The target, an SMI1/KNR4 family protein from Gemmata: MTEAEWLMCEDPLLLLKAVDDGTDKRKLRLFALACCQRIQFLLSGEDTKGCRAALVAWENEVEGPDGESRFRAALGDVVSDAIGTGASIRNPGEAGLYALHYSAGAFETACRGQWANCADFACDAVAYDALWRSGNPGLERIAALWEPRGWPGDMNQRRDETAVRALPEFVSALRTEQTNQVSLIRDIFGNPFRPVIFSPSWRTSDAIALASQMYESRDFNAMPILADALQDAGCDNADILNHCRDTSLTHVRGCWVVDLVLDKT

The starting design, a 77-residue minibinder: MDPEEFMDEFEEEMKEDFDENPDITLEEFKEFLYEFREALTEAKESGKYTYSEDRDMQRRFYNALGGLYFAWKERNK

Folding the sequences together gives this model.
Amino acid sequence: MTEAEWLMCEDPLLLLKAVDDGTDKRKLRLFALACCQRIQFLLSGEDTKGCRAALVAWENEVEGPDGESRFRAALGDVVSDAIGTGASIRNPGEAGLYALHYSAGAFETACRGQWANCADFACDAVAYDALWRSGNPGLERIAALWEPRGWPGDMNQRRDETAVRALPEFVSALRTEQTNQVSLIRDIFGNPFRPVIFSPSWRTSDAIALASQMYESRDFNAMPILADALQDAGCDNADILNHCRDTSLTHVRGCWVVDLVLDKT
Amino acid sequence: MDPEEFMDEFEEEMKEDFDENPDITLEEFKEFLYEFREALTEAKESGKYTYSEDRDMQRRFYNALGGLYFAWKERNK
């Protein structure tokens, strides 16, 4: 992938493939955590209690020396959610249950360090939920045509999911969540074709305090103020300052500028 | 083995196991599903499949999860 392709890419899986060279598991775990945080609104019920517990545990421990162990420790409870939600599905029209089932898939694949699958299942979860909430009558029509025959795990369910995935509310929500994931990848990994040398002289007490507060609170609204603090410290790197000042960007734990200020890897 | 053949054999094995065990408990059902999930992990880690092929295999497994439990419940009514 060239820099021009990187800058124009709208496919989170292609971007993720470009940054996953197997060396920085911390940023990949933070990406998976961010994907799972974006779907936490689905996790209010008993059917997803394992996923909910995993998310709480991961938010507290992703940075520690045991980050990988924390992700893997949730596996049993998350798989229990996947089995339970899957067992509740009776027909392809139950998009709300598919949203929960694919939520458990995102959490399970995150536990296993399968970052691309985590991103995919998180997108599927959001898209199925949006379709379910839309009330699209095509969903009821697909369900009405479905017949339980013989072994219900056969190829017919794959064909039915194809029809559901073609509905406009599914397509629109999928594309929107993919865009959100692209934004997460760009915030966490920056531009790998433009390495930045961060001067230790820019790590003033003011810059560190701002970055630390945003990191601990998970509230990054002060990013433009961090840009001012870095500029006052002598930072003239446009990539750093523009990233902090761009109000269209979402920032999360793992933000490449915040990580540089806090000297994280 | 191509990804369709792998998944077809996997699904057939699951189906045969459940057909032969009509008194399966919920915990035994979960244990069968753990074993099949590990086989998919090994296939992904083999590096033999593209992102697109692995994505389709994972979705087929998650669809089969729902189908298998539902079929088991219907047979044990």

The site is mostly helical. It includes a nonpolar stretch of the target (V79, I83, A87), an aromatic cluster (H101, Y102, F121), charged residues such as E108, R112, D120 and D124, and a loop carrying W151. The binder meets it mainly with its second and third helices. All structures and outcomes here are model predictions, so experiments could tell a different story.

Each mutant is compared with the parent sequence, the best design up to that point. Swaps are always in the binder, and the residues they contact are the target's.

The first mutant is K30I+Y51K+L65G. K30, in helix 2, rests against I83, while Y51 and L65, in helix 3, touch A116 and H101. The modelled interface deteriorates sharply, and no reliable pose emerges. Glycine removes a packing side chain and tends to weaken helices, and the new lysine may be repelled by the target's K17, but the three effects cannot be separated.

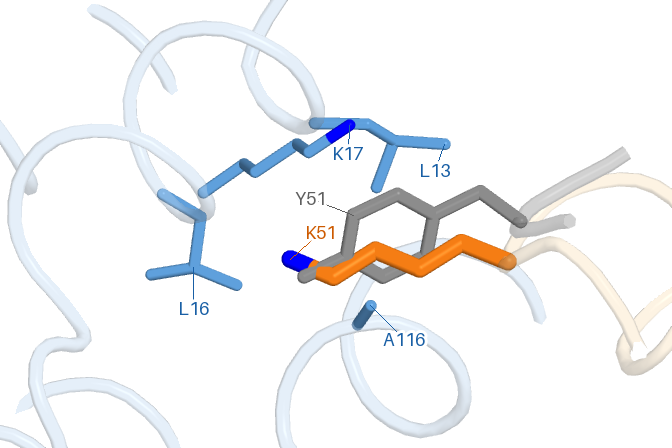
Y51K laid onto the parent's pose near L13, L16, K17 and A116, with the old side chain gray, the new one orange and target residues blue. The close-ups each come from a single predicted structure, whose polar contacts are dashed; only those that persist from model to model count as bonds in the text.

Y51D+S52Y+Y62L alters helix 3. Y51 touches A116, and S52 has no stable partner. Y62 lies against H101, Y102, G105 and F121, hydrogen bonding to E108 and, through its backbone, to H101. This mutant ranks better and becomes the parent sequence. The pose shifts, D51 forms a salt bridge with K17, and L62 keeps the tyrosine's contacts except the bond to E108. Y52 finds no firm hold here. The new charge pair is a plausible contributor, though no swap can be credited individually.

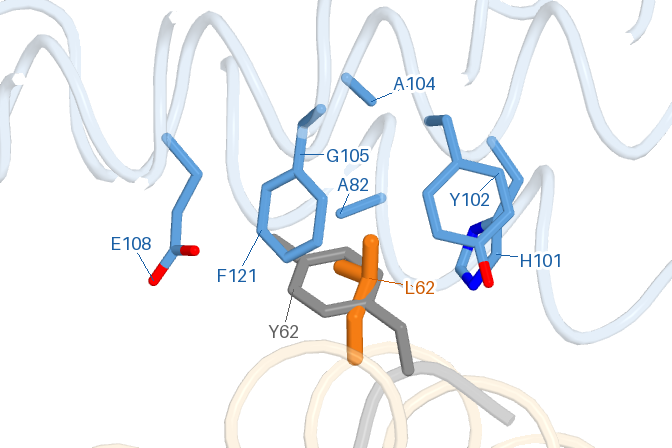
Y62L with the target's A82, H101, Y102, A104, G105, E108 and F121.

Y34D replaces a helix 2 tyrosine that leans on V79. The result is a predicted gain, and the swap is carried forward. D34 makes a salt bridge with R112, and the binder's L65 now reaches I83. R112 also lies close to the binder's positive R37, so an acid probably eases that repulsion.

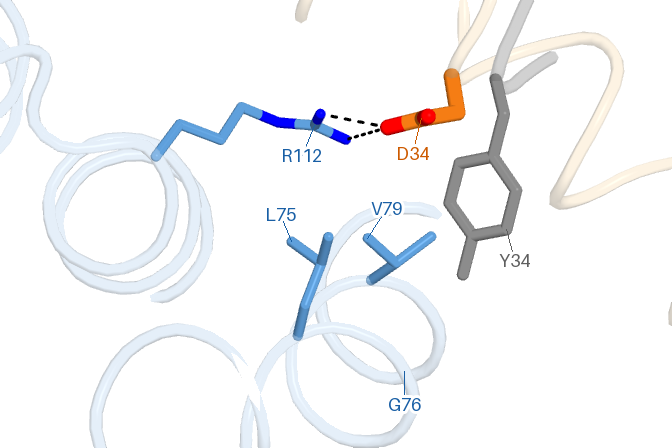
Y34D beside the target's L75, G76, V79 and R112.

In E4P+R60I, helix 1 loses a glutamate with no regular target contact, and helix 3 loses an arginine near the like-charged R158. The mutant ranks far worse and cannot be placed on the target with confidence. Removing a repulsion should help in principle, so the contacts offer no explanation. Proline may disturb helix 1, or R60 may matter more than it appears to.

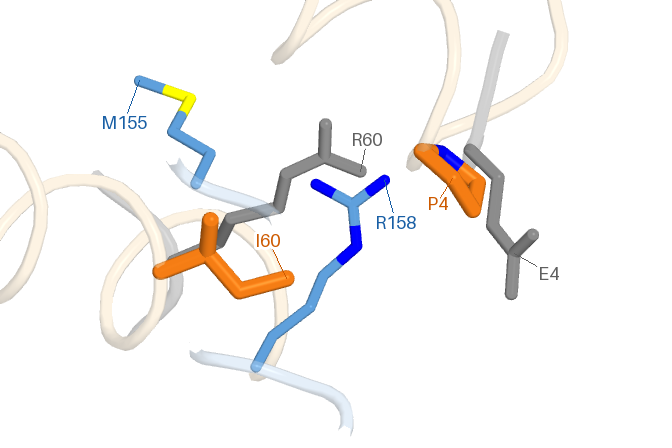
R60I and E4P, with the target's M155 and R158.

Q58I+R59I+G66W falls entirely in helix 3. Q58 sits against N117, and G66 just grazes I83, G86 and A87. R59 touches Y102 and R165 and forms salt bridges with D120 and D124. A large predicted loss follows, with no dependable pose. Isoleucine cannot pair with the aspartates, and tryptophan probably has too little room where the helix passes so near the target. Either could be enough.

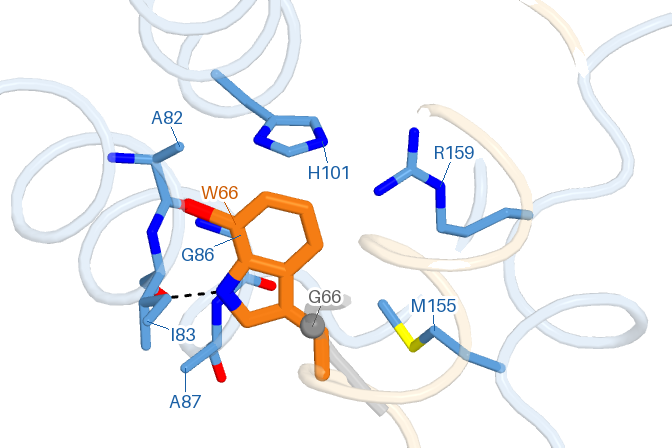
G66W among the target's A82, I83, G86, A87, H101, M155 and R159.

Next comes F29W+Q58T+Y69W. F29, in helix 2, touches I83, Q58 meets N117, and Y69, in helix 3, covers I83, G84 and A87. Here the modelled interface deteriorates badly, and the binder's position is left uncertain. Enlarging both rings may crowd the surface around I83, while threonine is shorter than glutamine and less suited to a helix.

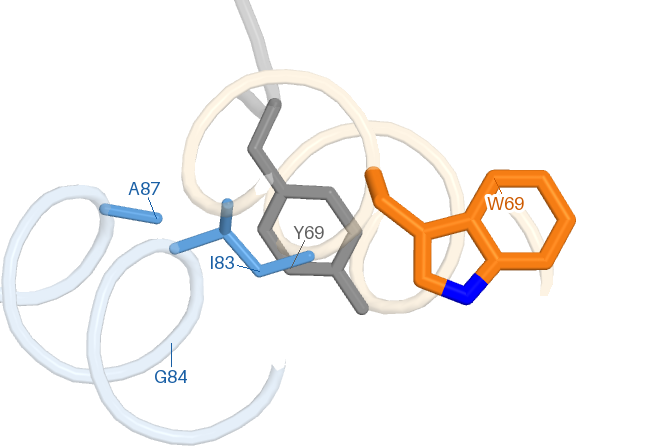
Y69W laid onto the parent's pose, with the target's I83, G84 and A87.

D54L changes a helix 3 aspartate that only brushes N117. It ranks worse. The leucine finds no lasting contact, and other binder residues let go: Y52 and N63 lose hydrogen bonds to D11 and H101, and L65 leaves I83. The aspartate may help seat the helix in a way its light contact does not reveal.

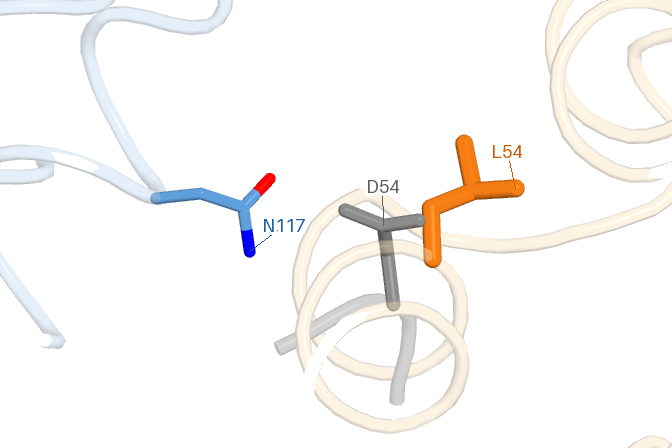
D54L next to the target's N117.

R37T+Q58A+L62H spans helices 2 and 3. R37 forms a salt bridge with E108 and lies along R112, Q58 touches N117, and L62 occupies the aromatic cluster. The combination brings a predicted loss. H62 adds hydrogen bonds to H101, but T37 gives up the salt bridge and A58 scarcely reaches N117 and F121. The binder's R55 also loses its pairing with D120. Shortening the side chains at 37 and 58 may cost more than the histidine returns.

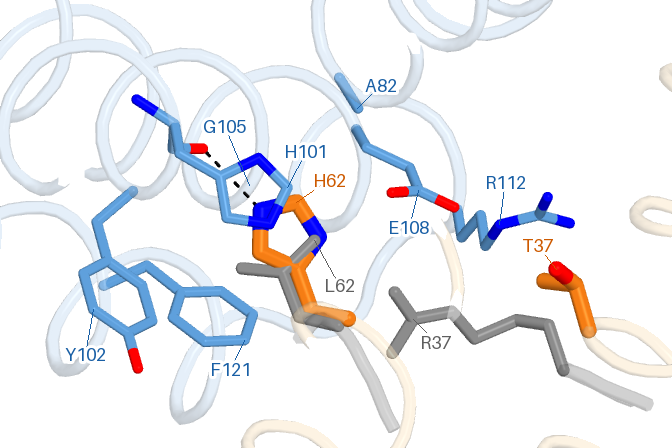
L62H and R37T with the target's A82, H101, Y102, G105, E108, R112 and F121.

L62H also appears alone, replacing the leucine that lies against H101, Y102, G105 and F121. The modelled interface improves, and this becomes the parent sequence. Histidine stays against the aromatic residues while adding hydrogen bonds to H101, including its backbone. A compact ring with polar nitrogens seems well matched to this partly polar pocket. The result also points to R37T, Q58A or both as the source of the previous loss.

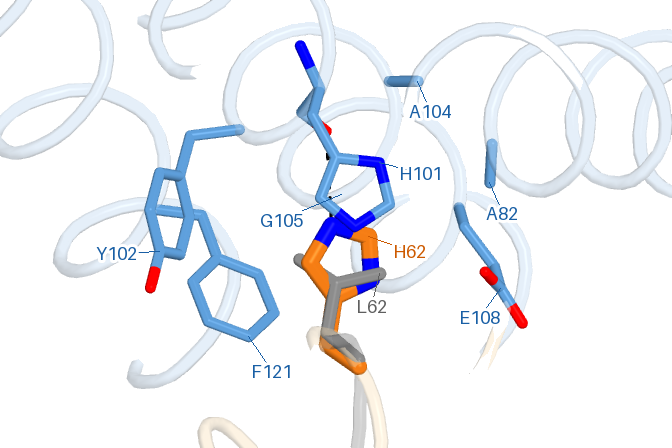
L62H with the target's A82, H101, Y102, A104, G105, E108 and F121.

D8H swaps a helix 1 aspartate that hydrogen bonds to N156. The ranking is essentially unchanged, so the parent sequence stays. H8 has no consistent partner, which suggests that this peripheral bond contributes little.

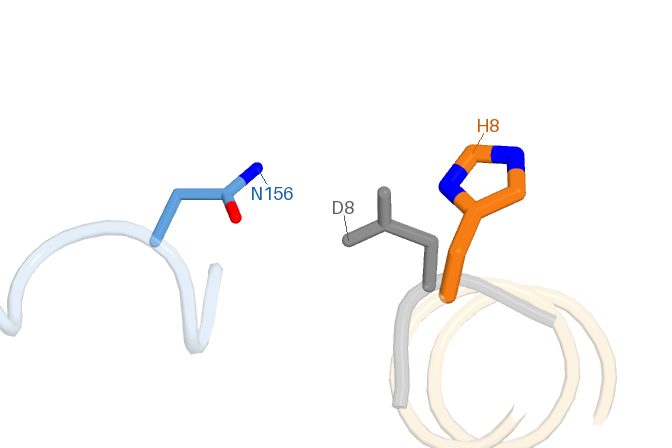
D8H near the target's N156.

Y69V replaces the tyrosine lying over I83 and A87. This one ranks worse. Valine touches the same residues, so the contacts alone do not account for the drop. It presumably covers less of the nonpolar surface, and its branched side chain is less comfortable in a helix.

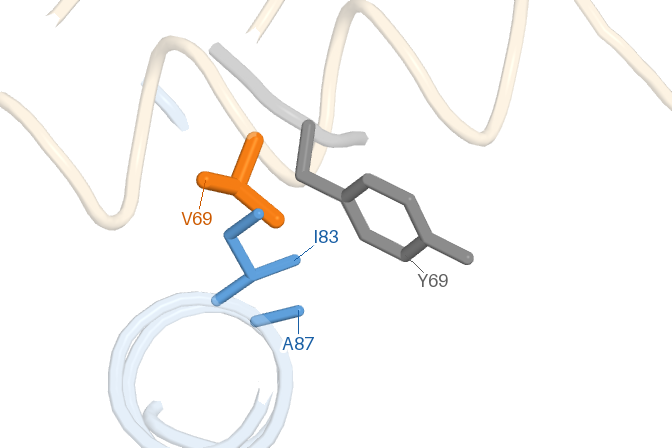
Y69V against the target's I83 and A87.

R55H changes a helix 3 arginine that rests on L13 and D120. There is no clear predicted gain or loss, and the swap is not kept. H55 hydrogen bonds to D120 and D124 and touches F121, but it leaves L13, and the binder's R59 loses its salt bridge to D120. These changes appear to cancel out.

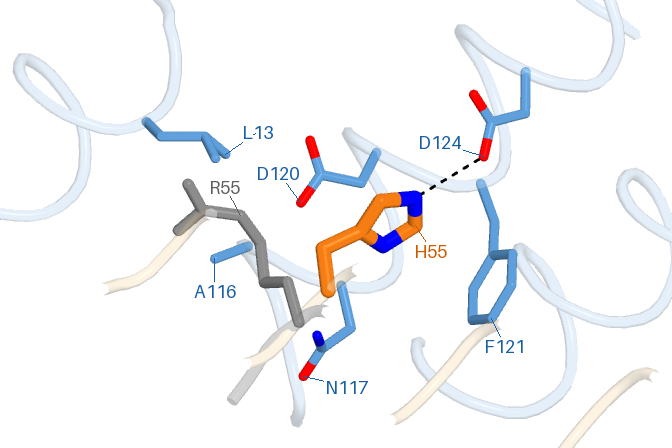
R55H with the target's L13, A116, N117, D120, F121 and D124.

E11Q+R37F+G66I involves all three helices. E11 touches the like-charged D154 and hydrogen bonds to the M155 backbone, R37 pairs with E108, and G66 skims I83, G86 and A87. The mutant ranks much worse. Q11 keeps only its packing on M155, F37 touches E108 and R112 without a salt bridge, and I66 presses on G86 and H101. H62 loses backbone hydrogen bonding with H101, and D51 parts from K17. Added bulk at 66 may lever helix 3 out of place, though the other swaps could share the blame.

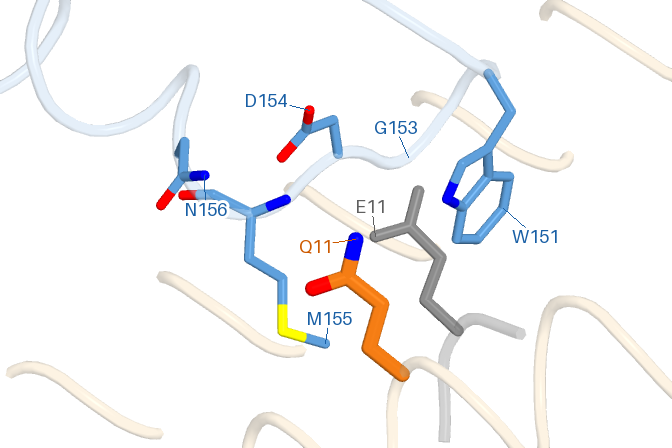
E11Q beside the target's W151, G153, D154, M155 and N156.

R55L+G67D makes two swaps in helix 3, where R55 rests on L13 and D120 and G67 lightly touches P152 and G153. The modelled interface improves greatly, and both swaps are kept. L55 nestles against L13, A116, N117 and D120, while the binder's Q58, N63 and Y69 pick up contacts with F121, Y102 and G84. D67 only grazes R90 and R159. Leucine probably fills its partly nonpolar niche well, and aspartate may benefit from the positive surroundings, but neither is tested alone.

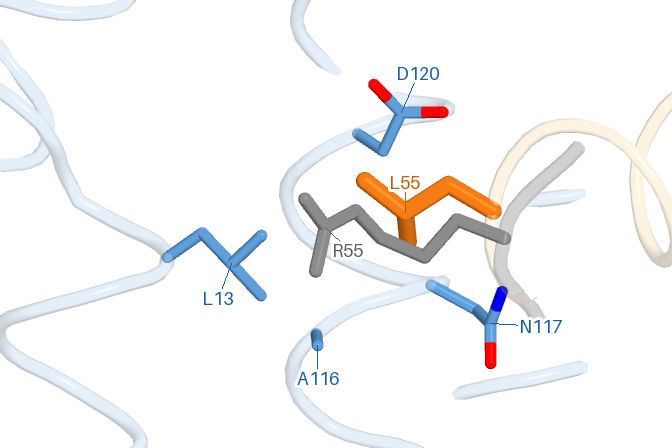
R55L with the target's L13, A116, N117 and D120.

That mutant is the best overall. It carries Y34D+Y51D+S52Y+R55L+Y62H+G67D relative to the start, ranks far better, and has a confidently predicted interface.

The final sequence: MDPEEFMDEFEEEMKEDFDENPDITLEEFKEFLDEFREALTEAKESGKYTDYEDLDMQRRFHNALGDLYFAWKERNK

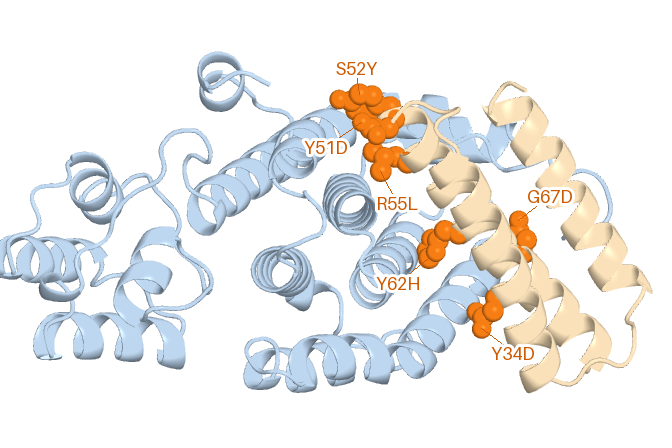
The final complex, with the target pale blue, the binder pale orange and side chains that differ from the start as orange spheres.

Against this target, the predictions favor an interface carried by the binder's helix 3. Histidine suits position 62, where it both packs in the aromatic cluster and hydrogen bonds to H101. Tyrosine at 69 covers the I83 patch better than valine. Leucine at 55, facing L13 and A116, does well together with aspartate at 67. The binder's K15, F18, L68 and A71 gather around W151, although none of them is varied.

Around this core, the favored designs match the target's charges, with D51 facing K17, R37 facing E108, and R59 facing D120 and D124. Aspartate is also preferred to tyrosine at 34, though its salt bridge to R112 is not a steady feature of the final model, and to leucine at 54. The predictions argue against shrinking Y69 and, more tentatively because these swaps come only in combinations, against adding bulk at G66, replacing R37, Q58 or R59, and introducing proline or glycine into the helices.